# Varying a minibinder against phosphohistidine phosphatase

The target is phosphohistidine phosphatase from Pseudomonadota.

Target sequence: MPVSFRRLFLLRHAEAGRPPGTGDHERPLSEQGRDDAASMGVYMAQAGLLPQMALVSTATRTRSTWELVQKALPQLVPALFEGRIYESTPEAILAAIRTTAAEHESLIVVGHNPGMHRLALHLIGRADRNAFARLHSDYPPGSLAVIDFEVDAWTGITEHGGTLERFATPASQSD

Starting binder sequence: MTLEELFDEVYLIPDYEEFKKVLEENPELLEKYPGGSLDKFIDSLFINFMAQGYPGEESTEEDIEKSQKAFIENLEKGLN

Folding the sequences together gives this model.
Amino acid sequence: MPVSFRRLFLLRHAEAGRPPGTGDHERPLSEQGRDDAASMGVYMAQAGLLPQMALVSTATRTRSTWELVQKALPQLVPALFEGRIYESTPEAILAAIRTTAAEHESLIVVGHNPGMHRLALHLIGRADRNAFARLHSDYPPGSLAVIDFEVDAWTGITEHGGTLERFATPASQSD
Amino acid sequence: MTLEELFDEVYLIPDYEEFKKVLEENPELLEKYPGGSLDKFIDSLFINFMAQGYPGEESTEEDIEKSQKAFIENLEKGLN
């Protein structure tokens, strides 16, 4: 029987703009994206969704999303900025989770679709089916999936080993 | 076992390990497996099954029947 559990937060960066002359990695958040990220941070704090560690893609839009979320959280959360999860595959994101976060019971990853969306779908093996259907249908910018695993280390998480605790989008988080 | 009976068992199993076990115990349903990774095929069937939504206690027999047809259709197509 597992002796502990791990909570994984999968946060897709908030809405980003594309100003002329800006490379993809440096795309900034839109004004709506900044509002959504700040609101998600407030939602997480109010709901007691408190990560102990963050893995954040190096892109401007993921760093800015994390900065706005972190600002609303009650405690400073240590963060690693990981180029290997920038626009990466589900497999690369999972590998980063397994190798960098062993000491913490809760971890937030701030990344990009389609990798984040696909990873969430492949990690979940138990869920409220209506929450799963919403997640399957769309994973908009600024959305958060919370997935719980009954494991004692991040190296122990497996495909379909997680329970979807909730799926929150900027449009639905006030519900 | 009929495909309808399989759906009824699988429909009430909200858990990947139980879903996979039911398919492993009824290997004739995997005869149309298209090749490649069997695990990825089963993963796709599970994801599609879960994505149908929850008909729940409020569901009509029509809603349940639609879900059953969709599940059977996906199984027969061998979706990834």

All structures and binding outcomes here are computed predictions, not laboratory measurements.

## Trial 1: D15V and Y16E

Binder D15 forms a salt bridge with target R126, while binder Y16 lies against target G125 and H160, making a backbone hydrogen bond to the glycine. Are D15V and Y16E expected to increase affinity?

No; a large decrease is expected, and the starting design stays. The variant cannot be placed reliably on the target. Losing the charge pair, the aromatic ring or both could be responsible.

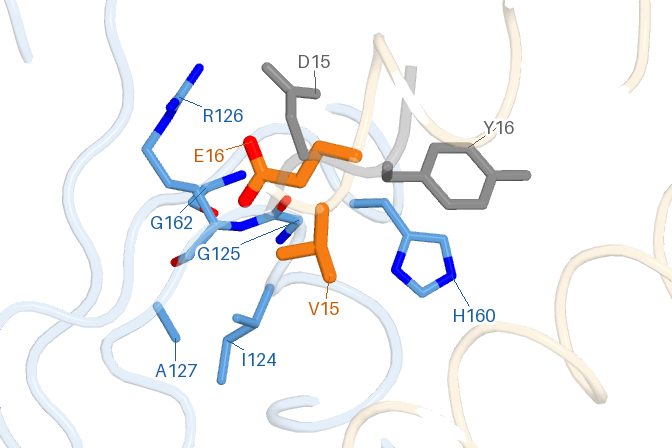
D15V and Y16E overlaid on the starting pose near target G125, R126 and H160, with old side chains gray, new ones orange and target residues blue. The close-ups each come from a single predicted structure, whose polar contacts are dashed; the text goes by what most predictions agree on, which may be fewer bonds.

## Trial 2: Y16S and I47L

Binder Y16 covers target G125 and H160, and I47, in the binder's third helix, nestles against target L121, F132 and H160. True or false: Y16S with I47L weakens binding?

True, predicted binding becomes far weaker, with no dependable bound arrangement. Shrinking tyrosine to serine is the more drastic replacement, but leucine's different branching may also matter.

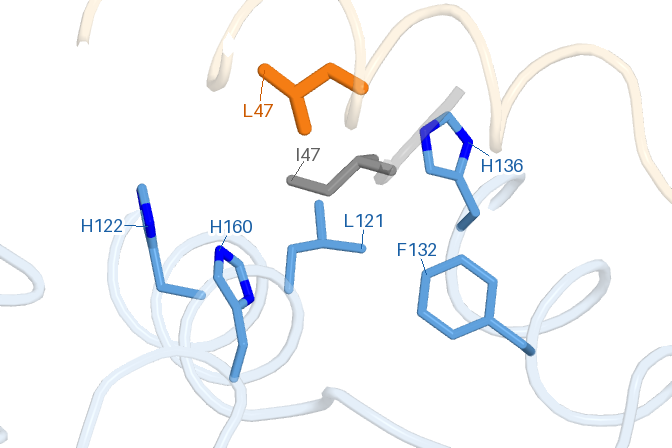
I47L beside target L121, F132 and H160.

## Trial 3: P14N and A51G

Binder loop residue P14 only grazes target G125, R126 and A127, while binder A51 rests on target H136. What's the binding outcome of P14N with A51G?

A large predicted improvement, and both replacements are carried forward. N14 hydrogen-bonds to the backbone of target A127 and leans on target R129. G51 makes only faint contact, and binder I47 now reaches target H122. Asparagine supplies the backbone NH that proline lacks, and glycine may let the helix settle differently, though neither replacement is tested alone.

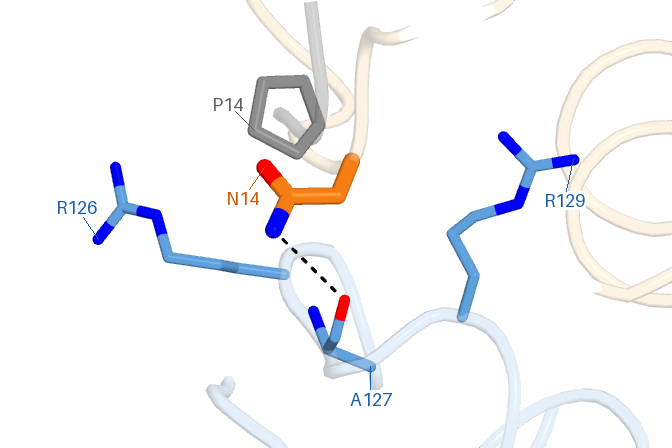
P14N beside target R126, A127 and R129.

## Trial 4: S44Y

Binder S44, in the third helix, has no lasting contact with the target. Is S44Y expected to enhance or reduce affinity?

It is expected to do neither, so serine stays. Tyrosine finds no steady partner either, suggesting that this position lies outside the interface.

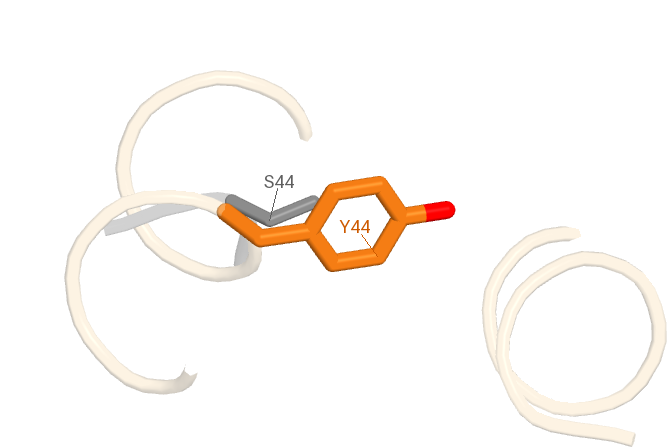
S44Y, with no target residue close enough to be drawn.

## Trial 5: D43Q, F46S and I47S

Binder D43 hydrogen-bonds to target H160 and sits near target E159. Binder F46 contacts target G125 and H160, and binder I47 meets target L121, H122 and H160. Are D43Q, F46S and I47S expected to increase affinity?

No; a steep decrease is expected, and the binder's placement becomes uncertain. The serines probably strip away too much nonpolar surface, obscuring whatever glutamine does.

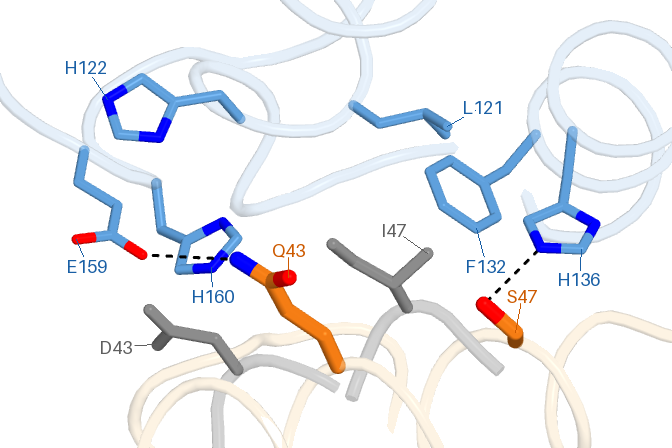
I47S and D43Q near target L121, H122, E159 and H160.

## Trial 6: F49L and M50R

Binder F49 lies along target R129 and hydrogen-bonds to it through the backbone, while binder M50 touches target R129 and F132. True or false: F49L with M50R makes a weaker binder?

True, it is predicted to be much weaker, and no convincing complex emerges. A positive charge beside target R129 is a plausible cause, although this trial cannot separate the replacements.

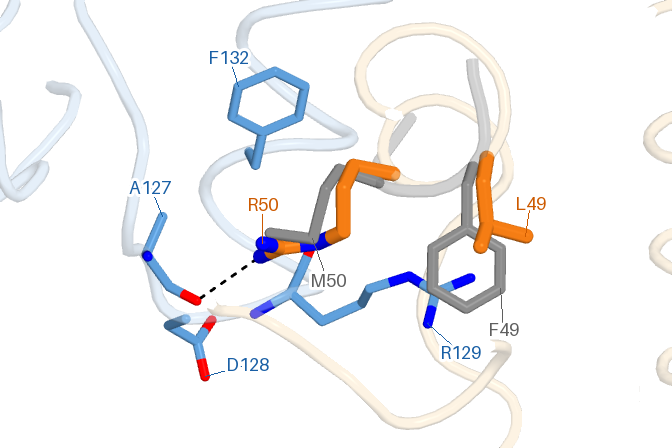
M50R and F49L near target R129 and F132.

## Trial 7: I47S, F49M and G51N

Binder I47 sits against target L121, H122 and H160, binder F49 against target R129, and binder G51 skims target F132, A133 and H136. What happens to binding with I47S, F49M and G51N?

A large reduction is predicted. M49 preserves the contacts with target R129 and N51 meets target H136, but S47 merely brushes target F132 and H136. Binder N14 also slips off target R129, and binder F46 off target H160. Lost isoleucine packing is a likely contributor, and the bulkier N51 may shift the helix.

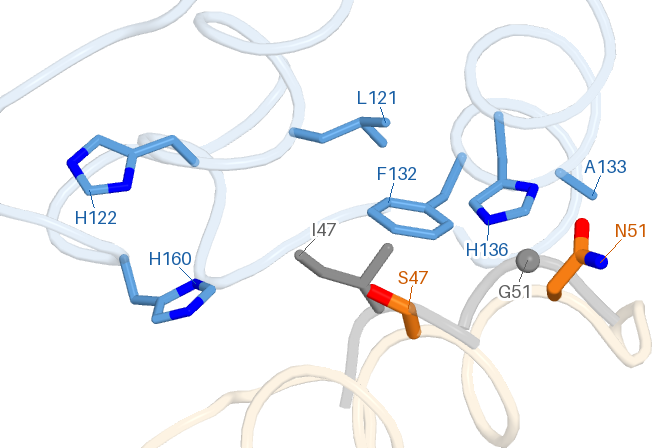
I47S and G51N near target L121, F132 and H136.

## Trial 8: V10I, F46W and Y54V

Binder V10 has no steady partner, and binder F46 covers target G125 and H160. Binder Y54 rests on target R129, with a backbone hydrogen bond to target N130. Are V10I, F46W and Y54V expected to be affinity-enhancing or affinity-reducing?

Neither is expected, and none is kept. I10 grazes target R129, to which V54 makes a backbone hydrogen bond. W46 stays on target G125 and hydrogen-bonds to the backbone of target I124. Binder N14 and I47 lose some contacts, so gains and losses may cancel.

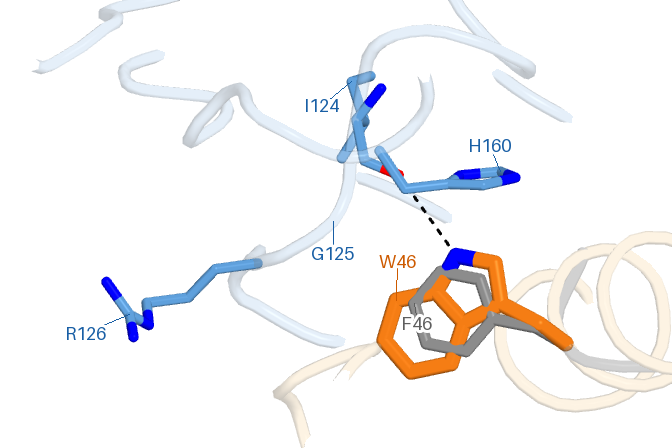
F46W beside target I124, G125 and H160.

## Trial 9: D15Q, I47S and F49D

Binder D15 pairs with target R126, binder I47 contacts target L121, H122 and H160, and binder F49 flanks target R129. Should we expect D15Q, I47S and F49D to raise affinity?

No; a sharp drop is expected, with no trustworthy binding geometry. Aspartate might attract target R129, but apparently cannot offset giving up a salt bridge and nonpolar packing.

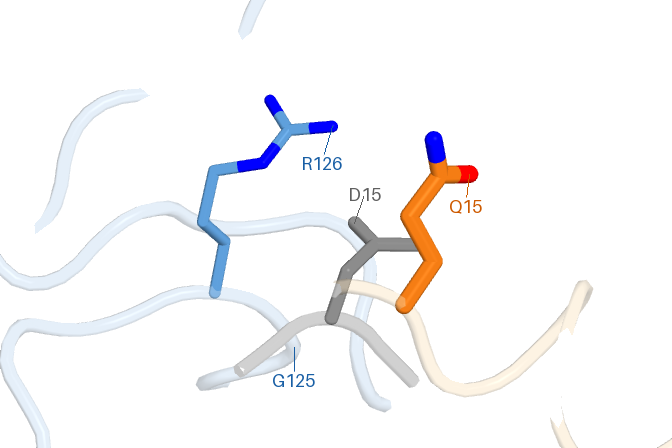
D15Q overlaid on the earlier pose, near target G125 and R126.

## Trial 10: Y11R and Y16I

The backbone of binder Y11 hydrogen-bonds to target R129, and binder Y16 lies on target G125 and H160. True or false: Y11R with Y16I weakens binding?

True, modelled binding is far weaker. Both new residues retain the old contacts, which therefore do not explain the result. Elsewhere, binder F46 leaves target H160, and binder I47 trades target L121 and H122 for F132, suggesting a less favorable seating of the third helix.

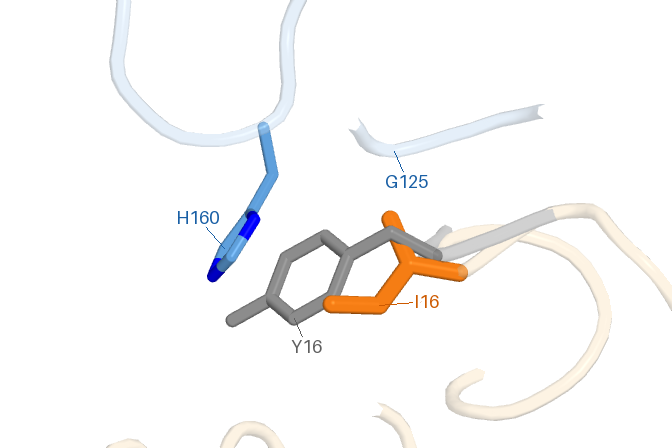
Y16I beside target G125 and H160.

## Trial 11: D43S

Binder D43 touches and hydrogen-bonds to target H160, close to the similarly charged target E159. What's the binding outcome of D43S?

A predicted improvement, making this the best design so far. S43 hydrogen-bonds to both target E159 and H160, although binder Y54 loses its bond to target N130. A small, neutral hydroxyl probably relieves the repulsion while still satisfying these polar neighbors.

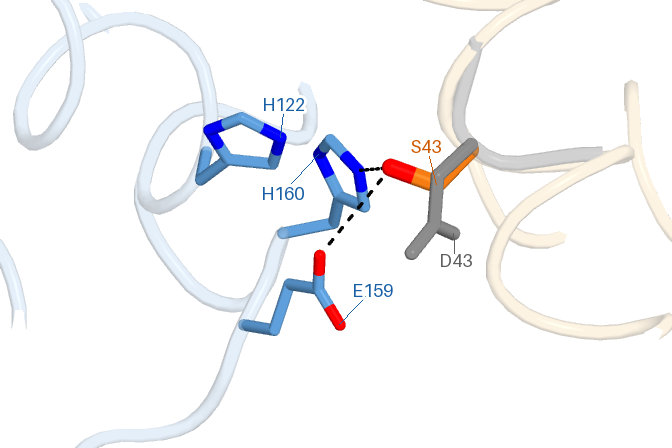
D43S beside target H122, E159 and H160.

## Trial 12: D8R, S44Y and Y54V

Binder D8 and S44 make no persistent target contact, while binder Y54 leans on target R129. Are D8R, S44Y and Y54V expected to enhance affinity or reduce it?

Neither; predicted binding is about the same, and they are not kept. R8 and Y44 remain unengaged, and V54 still touches target R129, so a ring seems dispensable there.

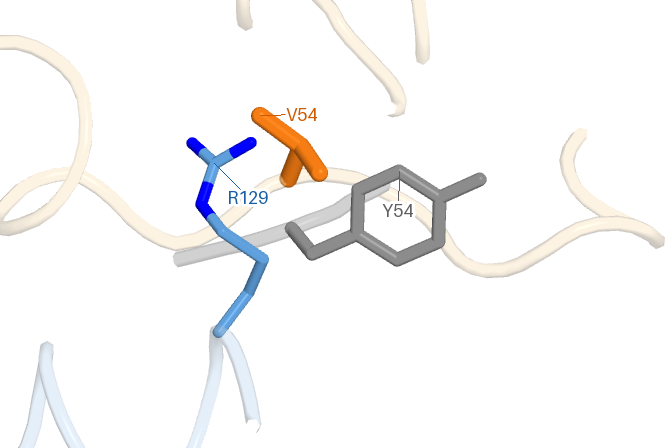
Y54V beside target R129.

## Trial 13: Y16Q, F49D and Y54Q

Binder Y16 meets target G125 and H160, while binder F49 and Y54 border target R129. Are Y16Q, F49D and Y54Q expected to increase affinity?

No; a large decrease is expected, and the binder has no well-defined position. Exchanging these aromatic residues for polar ones probably removes too much packing surface.

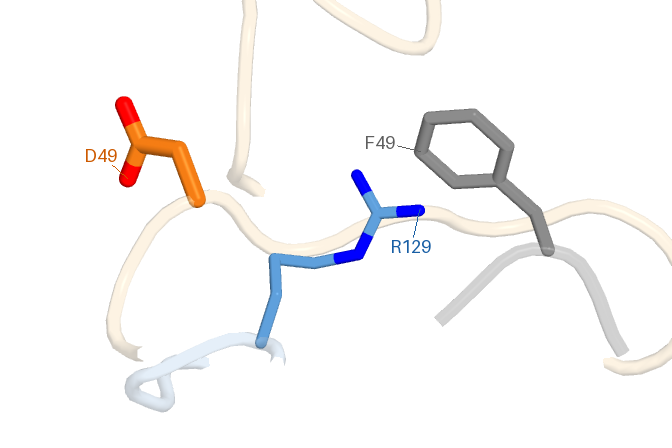
F49D overlaid on the earlier pose, beside target R129.

## Trial 14: M50T and Y54E

Binder M50 now spans target A127, R129 and F132, and binder Y54 touches the same arginine. True or false: M50T with Y54E makes a weaker binder?

True, computed binding is far weaker, and the new contacts cannot be read reliably. Short, branched threonine may lack methionine's reach and suits helices less well, though the glutamate could also contribute.

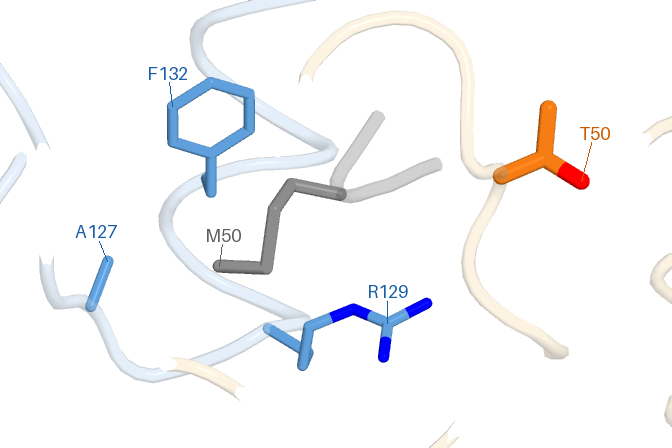
M50T overlaid on the earlier pose, near target A127, R129 and F132.

## Trial 15: I13N, F46T and M50W

Binder I13 makes a backbone hydrogen bond to target R129. Binder F46 covers target G125 and H160, and binder M50 reaches target A127, R129 and F132. How does binding respond to I13N, F46T and M50W?

With a large predicted reduction, and no reliable fit to the target. Threonine may leave a gap, tryptophan may crowd its site, and asparagine may unsettle the binder's loop.

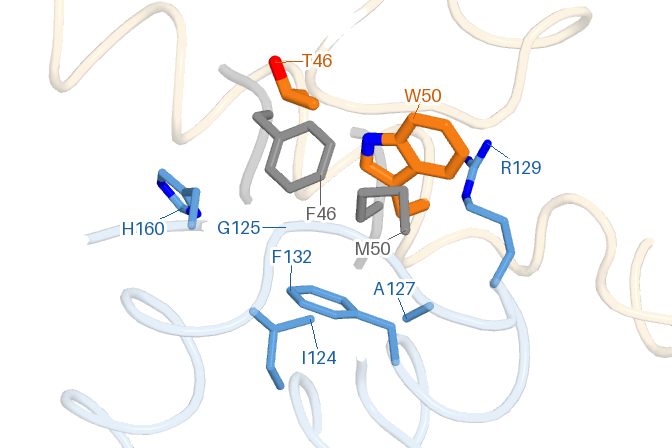
M50W and F46T overlaid on the earlier pose, near target G125, R129, F132 and H160.

## Trial 16: Y16L

Binder Y16 rests against target G125 and H160, with a backbone hydrogen bond to the glycine. Is Y16L alone expected to be affinity-enhancing or affinity-reducing?

It is expected to be strongly reducing. Leucine keeps those contacts, but binder S43 loses its hydrogen bonds to target E159 and H160, and binder F46 leaves target G125. Tyrosine's shape may hold the surrounding interface in register, consistent with the losses in every other variant that replaces it.

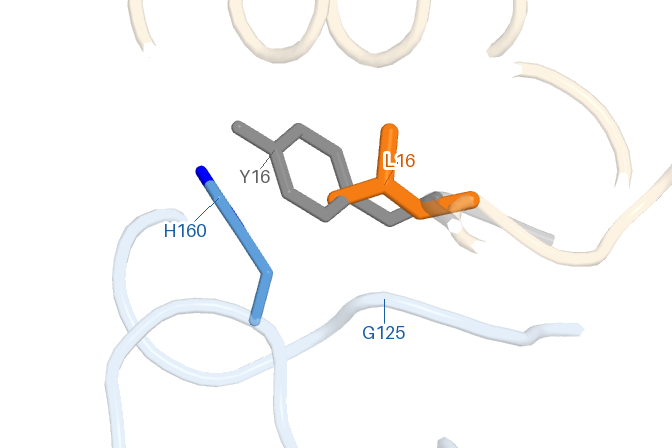
Y16L beside target G125 and H160.

## Trial 17: N48R, F49L and Y54P

Binder N48 only brushes target H136, while binder F49 and Y54 lie against target R129. Are N48R, F49L and Y54P expected to increase affinity?

Yes, an increase is expected, and all three are kept. R48 has no steady partner, L49 retains only the backbone hydrogen bond to target R129, and binder M50 loses touch with target A127. P54 fits against target R129 and N130 and may stiffen its loop, though the credit cannot be divided. That F49L is tolerated here points toward M50R as the problem in trial 6.

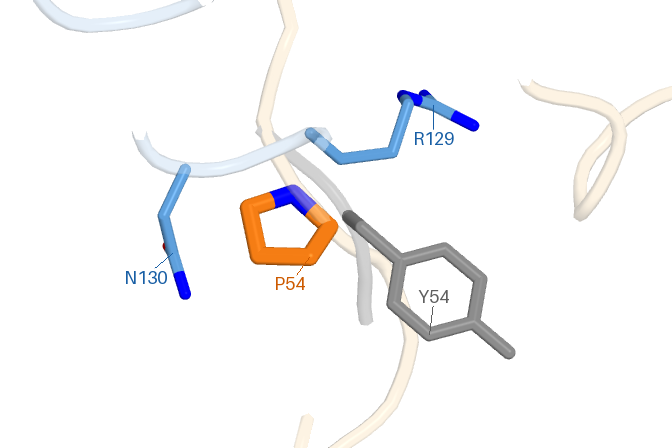
Y54P beside target R129 and N130.

## What this target wants from a binder

The best design overall carries P14N, D43S, N48R, F49L, A51G and Y54P. It has a confidently modelled interface and is predicted to bind far better than the start.

Final sequence: MTLEELFDEVYLINDYEEFKKVLEENPELLEKYPGGSLDKFISSLFIRLMGQGPPGEESTEEDIEKSQKAFIENLEKGLN

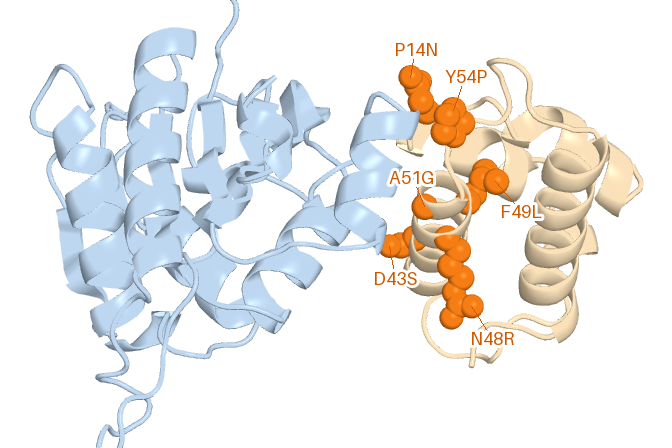
The final complex, with the target pale blue, the binder pale orange and side chains that differ from the start as orange spheres.

Along the target loop from G125 to A127, the predictions favor binder N14 for hydrogen bonding, acidic D15 opposite target R126, and aromatic Y16, for which even leucine is a poor substitute. Beside target E159 and H160, they prefer small, neutral serine to aspartate at binder position 43.

On the binder's third helix, they favor an aromatic residue at 46, isoleucine at 47 and flexible, nonpolar methionine at 50, with glycine at 51, although this evidence comes from combined replacements. Target R129 is held by the backbone of binder Y11, I13, L49 and G53. Nearby, binder positions 49 and 54 accept smaller nonpolar residues, with leucine and proline in the best combination.

The predictions argue against replacing binder Y16, putting small polar residues at 46 or 47, or introducing positive charge or a very different shape at 50. Replacements at binder positions 8 and 44, which lack steady target contact, bring no predicted benefit.